Scientist: The surface our antibody Fv covers on the DUF2171 domain-containing protein is a patch of acidic loop residues, neighbouring strands and short helices.

The target sequence is MTTVNPSDIKEHASVIASDGTQVGKVDHLEGQDSIKLTRSDDENNEHHLIPLSWVSEVNGDQVMLNKTADEVHNQWTTL

The starting design is VH: EVQLVESGGGLVQPGGSLRLSCAASGFTFSDYSMNWVRQAPGKGLEWVSYINNDGLLIYYADSVKGRFTISRDNAKNSLYLQMNSLRAEDTAVYYCARVEKRIVGYTIAYGMDYWGQGTLVTVSS VL: DIVMTQSPLSLPVTPGEPASISCRSSQSLKPSGGHYYVDWYLQKPGQSPQLLIYLDSYRDSGVPDRFSGSGSGTDFTLKISRVEAEDVGVYYCMQNDYLNTFGQGTRLEIK

Predicted starting complex, target first:
Amino acid sequence: MTTVNPSDIKEHASVIASDGTQVGKVDHLEGQDSIKLTRSDDENNEHHLIPLSWVSEVNGDQVMLNKTADEVHNQWTTL
Amino acid sequence: EVQLVESGGGLVQPGGSLRLSCAASGFTFSDYSMNWVRQAPGKGLEWVSYINNDGLLIYYADSVKGRFTISRDNAKNSLYLQMNSLRAEDTAVYYCARVEKRIVGYTIAYGMDYWGQGTLVTVSS
Amino acid sequence: DIVMTQSPLSLPVTPGEPASISCRSSQSLKPSGGHYYVDWYLQKPGQSPQLLIYLDSYRDSGVPDRFSGSGSGTDFTLKISRVEAEDVGVYYCMQNDYLNTFGQGTRLEIK
């Protein structure tokens, strides 16, 4: 699996699961190994973290993941 | 109960290669990120390299980039450091350390909560 | 790129007295949840390093409450309220905001 350069991940970029579903937008990089997503508009106003290692590709303002939307929602961290 | 045991250190000439191993036990190795940290004789600690739990995210200190390769085999509970093109300034005790990731308040924190005993690498003509 | 500078480098302390160790980063660290990515480690004579404090002020399990950490921005401090003989060793701060960078160490000795 190729490592992605974290500096390519832009604030407000769309985060797209492997099945094409948008699962959120980038708020900022957090800690050593995570992306903090913006607050969900349909949840308890919570932030979620996903591992940087889930990123398969960065294409402009899109961050593509190697996980399906269901995997993301079952495995991401809620702050 | 958590144990980390480094091995593979020794005497090697400049320009040579050496492969370090770190055997983990007493915890689920595949859940943890790991670091290599070194300490030259009589000197302070220097971070060398990081690998996340699944091996897909890797960082190196500038001083070793291009010469050292970190890897892991989660089936064998083992962490590795392949060191090529060794230099005298690479002489150090090399530690592997486990990164404990914790949710604390409204953020995530890291700490190297367990360290091995270290293995000595001497690079000398 | 972030350099961590500790002071003092050598700290002789009378048993029972307080000790304070300073660590300064070369650039402001980014706060997270009201705290900073700074750890403190102790290396006792002949031993591997051990974690004392993570995320600027949180004590690791089993660390006595006489150890406390604080700071913000560029300036971070480890305090020992009453030094005991078992506290002898070299103390390292480490930032983990961007990669990982240790300070040069502070040797605490009983005088």

Colleague: Every structure and binding outcome here is computed, not measured. Numbering runs sequentially along each chain. Binder residues carry VH or VL, and bare ones belong to the target. At the start, VH K101 forms a salt bridge with D33, VL Y37 hydrogen-bonds to E30, and VL N100 to Q32.

Scientist: Does VH D54K+I108Y make binding stronger or weaker than in the starting design?

Colleague: Much weaker, by prediction. VH D54 in CDR-H2 only grazes S53, while VH I108 in CDR-H3 rests against L49. The variant has no reliable pose. Tyrosine may be too bulky beside L49, but the charge reversal could also matter.

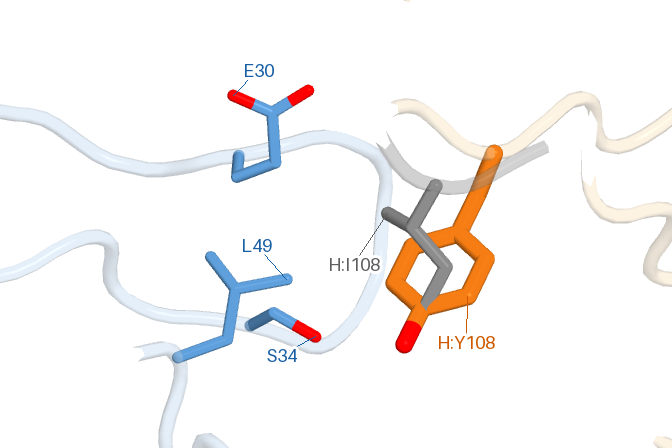
VH I108Y near E30, S34 and L49, with the old side chain gray, the new one orange and target residues blue. In every panel, a dashed line is a polar contact in that particular model; a bond that most other predictions lack is treated as absent in the text.

Scientist: Does VH K101L+Y106Q with VL K30R+S32G leave binding intact?

Colleague: No, predicted binding is badly impaired, and the variant cannot be placed confidently. In CDR-H3, leucine cannot reproduce the VH K101 salt bridge with D33, whereas VH Y106 only brushes L79. In CDR-L1, VL K30 bonds to the L29 backbone and VL S32 to E30. Removing polar partners from an acidic surface is a plausible cause.

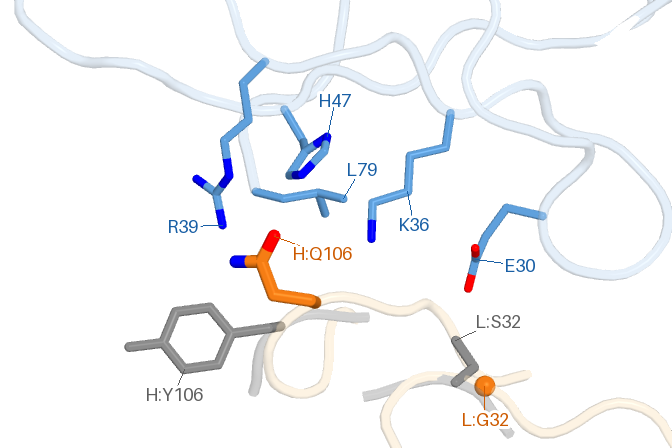
VH Y106Q and VL S32G near E30, K36, H47 and L79.

Scientist: True or false: VH T107R+Y110L strengthens binding.

Colleague: False; modelled binding gets far weaker. Both sit in CDR-H3. VH T107 hydrogen-bonds to E30, which the arginine hardly reaches despite its complementary charge. VH Y110 covers G31, Q32 and D33 and bonds to D33, while leucine keeps only Q32. VH I108 also leaves L49.

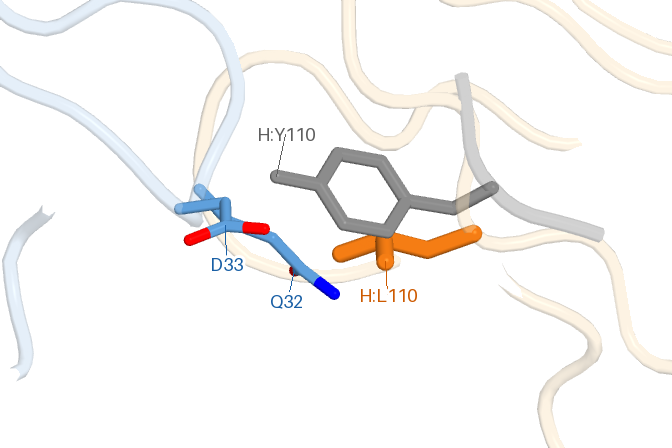
VH Y110L beside Q32 and D33, with the old binder overlaid on the new pose.

Scientist: Would you expect VH L57I to bind less well than the working design?

Colleague: No, comparable binding is expected. This CDR-H2 side chain trades contact with D33 for S53 and keeps L52, and VH D54 gains a hydrogen bond to S53. Either isomer seems to suit the hydrophobic L52. We keep the starting design.

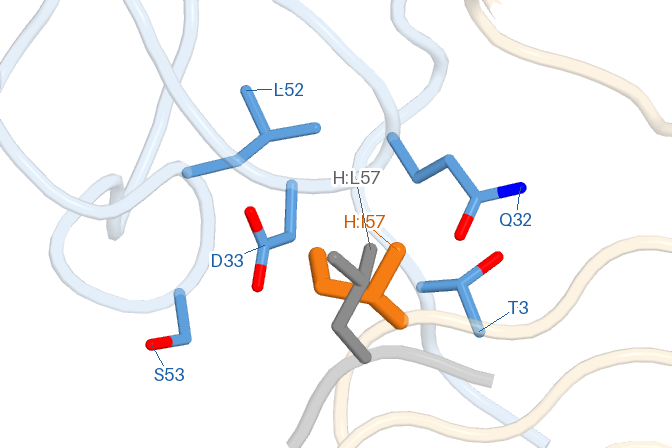
VH L57I among Q32, D33, L52 and S53.

Scientist: How does VL N100P affect the favourability of binding?

Colleague: It goes down in the prediction. The CDR-L3 asparagine hydrogen-bonds to Q32, whereas proline has no donor and scarcely meets it. That lost bond probably matters, though proline may also constrain the loop.

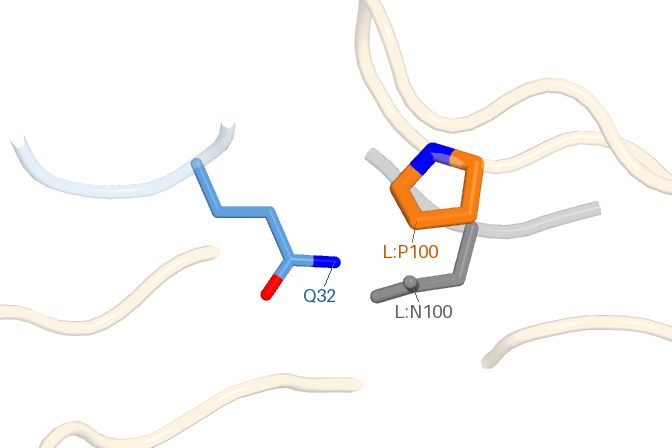
VL N100P beside Q32.

Scientist: Stronger or weaker with VH L57I+Y106L and VL P31S+L99R?

Colleague: Stronger, as modelled, so this becomes the working design. The pose shifts: VH L56 and VH I58 form backbone hydrogen bonds with V4, and VH I57 lies against P6 and L52. The other new residues make only glancing contacts, VH L106 with T77 and L79, VL S31 in CDR-L1 with E30, and VL R99 in CDR-L3 with S7 and Q32. VH L57I was neutral alone, so it cannot simply take the credit.

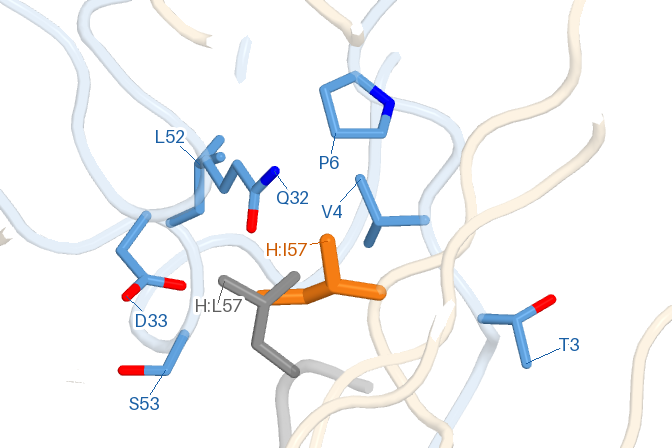
VH L57I among V4, P6, L52 and S53.

Scientist: Does binding survive VH L56F+K101L+L106D with VL N100T?

Colleague: It is predicted to suffer. VH F56 in CDR-H2 exchanges M1 for T2, V4 and S53, and VL T100 preserves the bond to Q32. But VH L101 gives up the D33 salt bridge, and VH D106 loses the faint contact with T77 and L79. I suspect the removal of a positive charge and addition of a negative one against an acidic target.

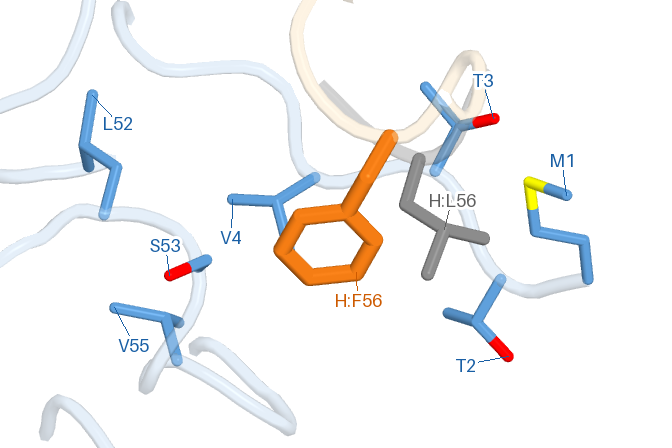
VH L56F near M1, T2, V4 and S53.

Scientist: True or false: VH I58V+Y110T improves binding.

Colleague: True, predicted binding improves, and both edits are carried forward. The pose moves again. In CDR-H2, VH V58 loses the isoleucine's contacts with T3 and V4. VH T110 still sits against G31 and Q32 but lacks the tyrosine's hydrogen bonds, and VH N52 now bonds to D33. A small residue may let the target loop settle differently, though neither edit is isolated.

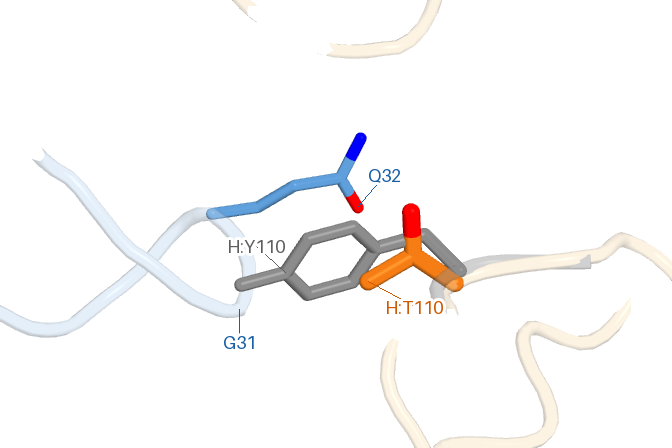
VH Y110T beside G31 and Q32, with the old binder overlaid on the new pose.

Scientist: Would you anticipate poorer binding from VH T107S with VL Y37W?

Colleague: Yes, far poorer binding is anticipated. VH residue 107 is marginal to E30 either way. In CDR-L1, tryptophan still lies against E30 but loses the tyrosine's hydrogen bond to it and the contact with H28. The missing hydroxyl is a likely cause, since it suits a carboxylate.

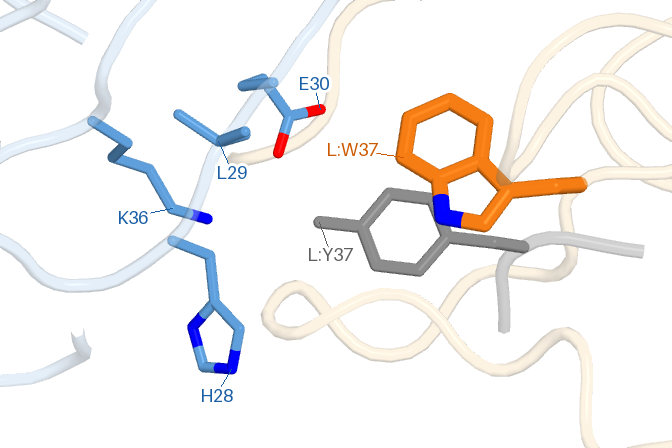
VL Y37W near H28, L29, E30 and K36.

Scientist: What happens to favourability with VH I51F and VL S32G?

Colleague: The computed favourability falls. VH residue 51, in CDR-H2, has no lasting target contact in either form. VL S32 hydrogen-bonds to D27 and K36 in the working design, and glycine reaches neither. That could explain the decline, as could an indirect effect of phenylalanine.

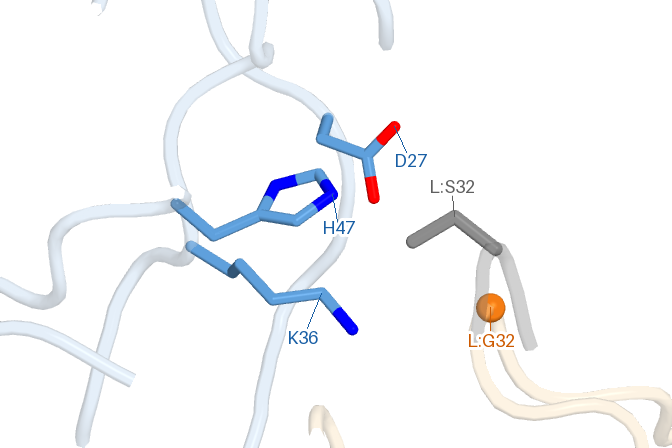
VL S32G near D27, K36 and H47.

Scientist: Which word fits binding with VL G33S, stronger or weaker?

Colleague: Weaker, the prediction says. This CDR-L1 glycine only skims K36, and serine makes no persistent contact. The contacts don't explain the result; perhaps the loop needs glycine's backbone freedom.

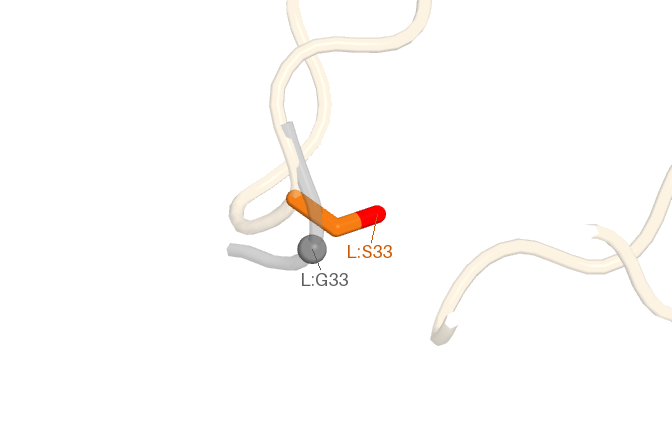
VL G33S, with no target residue close enough to draw.

Scientist: Does VL S32R leave binding intact?

Colleague: Yes, and it is predicted to improve it, so it joins the working design. Serine's hydrogen bonds to D27 and K36 give way to salt bridges with E11 and D27, plus packing against H28. A long, positive side chain apparently suits this pair of acids. Elsewhere, VH S33 and VH Y50 take over from VH N52 in bonding to D33.

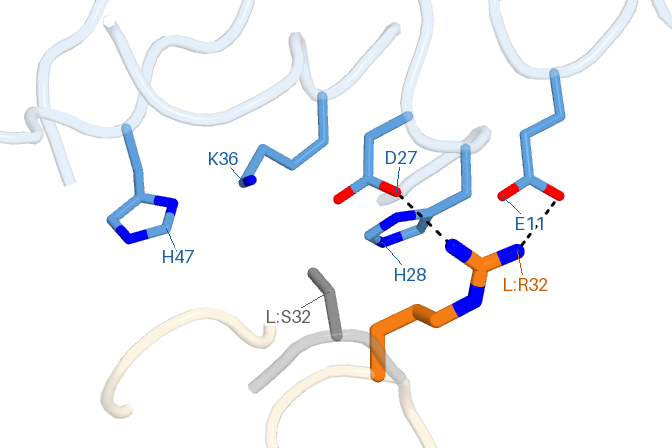
VL S32R among E11, D27, H28 and K36.

Scientist: True or false: VH I108L with VL Y37F strengthens binding.

Colleague: False; computed binding is much weaker. VH L108 keeps the isoleucine's backbone bond to E30 and its packing on E30, G31 and L49. VL F37 stays against E30 but cannot hydrogen-bond to it, and VL N100 loses its bond to Q32. Suspicion falls on the hydroxyl again, although leucine's shape may contribute.

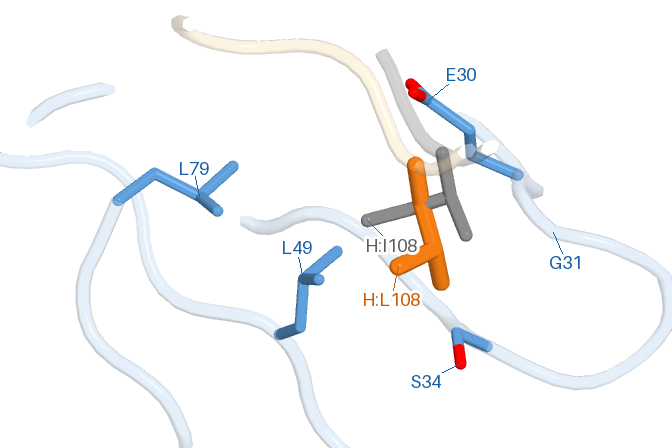
VH I108L near E30, G31 and L49.

Scientist: Should VH Y59F with VL Y37F bind less well than the working design?

Colleague: Yes, it is expected to bind far less well. Each edit removes just a hydroxyl. VH F59 in CDR-H2 stays on P6 but loses the bond to the Q32 backbone, while VL F37 loses its bond to E30 and nearly all contact with it. The rings alone seem insufficient, though the two costs cannot be separated.

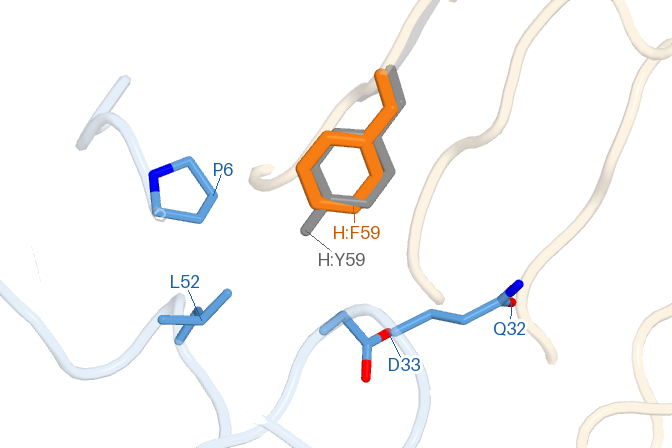
VH Y59F near P6, Q32 and D33.

Scientist: How does favourability respond to VH S33R+I57L+I103V with VL N100S?

Colleague: It drops sharply in the prediction. VH R33 in CDR-H1 turns a hydrogen bond with D33 into a salt bridge, and VH L57 keeps D33 and L52 while adding T2. However, the shorter VH V103 in CDR-H3 leaves L79, VL S100 no longer bonds to Q32, and hydrogen bonds to S53 and G31 disappear. The new salt bridge apparently cannot offset these losses.

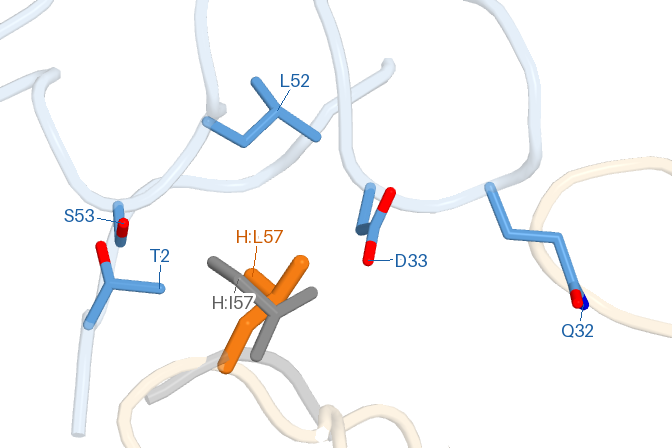
VH I57L near T2, D33, L52 and S53.

Scientist: Stronger or weaker for VH S33I+K101I+I103T+T107N?

Colleague: Predicted to be far weaker, with no trustworthy pose. The isoleucines replace two polar partners of D33, and VH K101 also bonds to the G31 backbone. VH I103 supplies packing on L79, whereas VH T107 hardly meets E30. Surrounding an aspartate with hydrocarbon is probably costly.

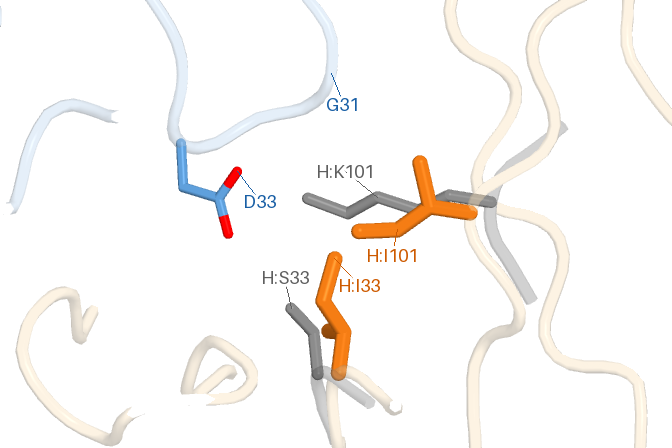
VH K101I+S33I near G31 and D33, with the variant overlaid on the earlier design's pose.

Scientist: Is binding preserved with VH S33Q+I108K?

Colleague: No, modelled binding is severely impaired. VH Q33 touches D33 without the serine's hydrogen bond. VH K108 keeps the backbone bond to E30 and gains a salt bridge with D33 and a bond to S34, but abandons the packing on E30, G31 and L49. The pose shifts and VH Y50 leaves D33. Added charge seems a poor exchange for that fit.

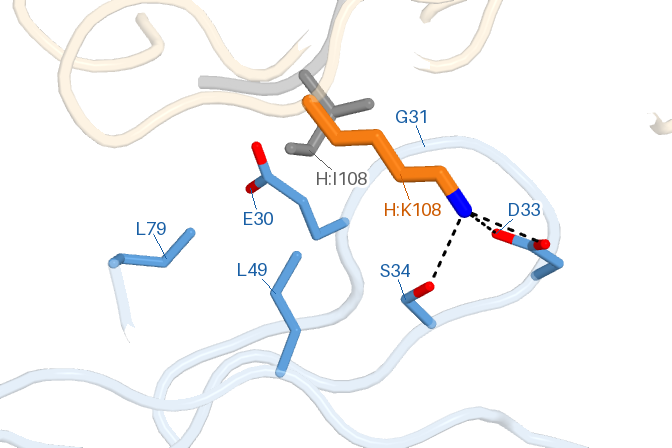
VH I108K among E30, G31, D33, S34 and L49.

Scientist: True or false: VH Y50V+G105L+I108Y with VL Y37R strengthens binding.

Colleague: False; predicted binding is far weaker, and no dependable pose emerges. Valine cannot replace VH Y50 in CDR-H2, which covers Q32 and D33 and bonds to D33. VL Y37 loses the phenol that engages E30. In CDR-H3, extra bulk at VH G105 near L79 and at VH I108 near L49 may cause crowding. Any of these could contribute.

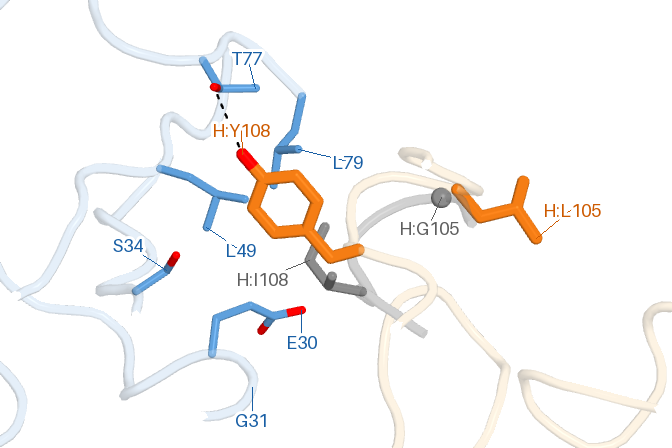
VH I108Y+G105L near E30, G31, L49 and L79.

Scientist: Which design comes out best overall?

Colleague: The one carrying VH L57I+I58V+Y106L+Y110T and VL P31S+S32R+L99R. It has a confidently modelled interface and is predicted to bind far better than the start.

Its sequence is VH: EVQLVESGGGLVQPGGSLRLSCAASGFTFSDYSMNWVRQAPGKGLEWVSYINNDGLIVYYADSVKGRFTISRDNAKNSLYLQMNSLRAEDTAVYYCARVEKRIVGLTIATGMDYWGQGTLVTVSS VL: DIVMTQSPLSLPVTPGEPASISCRSSQSLKSRGGHYYVDWYLQKPGQSPQLLIYLDSYRDSGVPDRFSGSGSGTDFTLKISRVEAEDVGVYYCMQNDYRNTFGQGTRLEIK

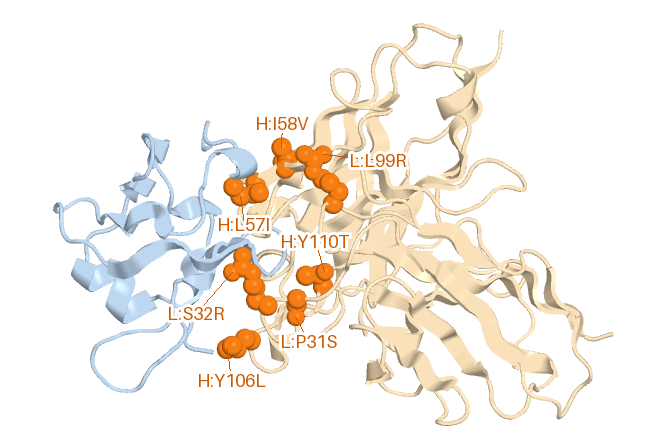
The final complex, with the target pale blue, the binder pale orange and side chains that differ from the start as orange spheres.

Scientist: So what does this target want from a binder?

Colleague: The predictions favor a close polar fit around E30 to D33. VL Y37 offers its hydroxyl to E30, VL N100 and VH Y59 hydrogen-bond to Q32, and VH K101, VH S33 and VH Y50 meet D33 with a positive charge and two hydroxyls. The clearest single gain is arginine at VL 32, reaching E11 and D27.

Around that core, they favor aliphatic side chains: VH I108 on L49, VH I57 on L52, and VH I103 and VH L106 on L79. A small threonine fits at VH 110, and glycine is preferred to serine at VL 33.

Avoid stripping hydrogen-bond donors from the core, replacing VH K101 with a hydrophobic residue, or putting bulk or charge at VH 108, though most of that evidence comes from combined edits. Positive charge is no general remedy on this acidic surface: the predictions favor it where it reaches a carboxylate and leaves the surrounding fit largely intact.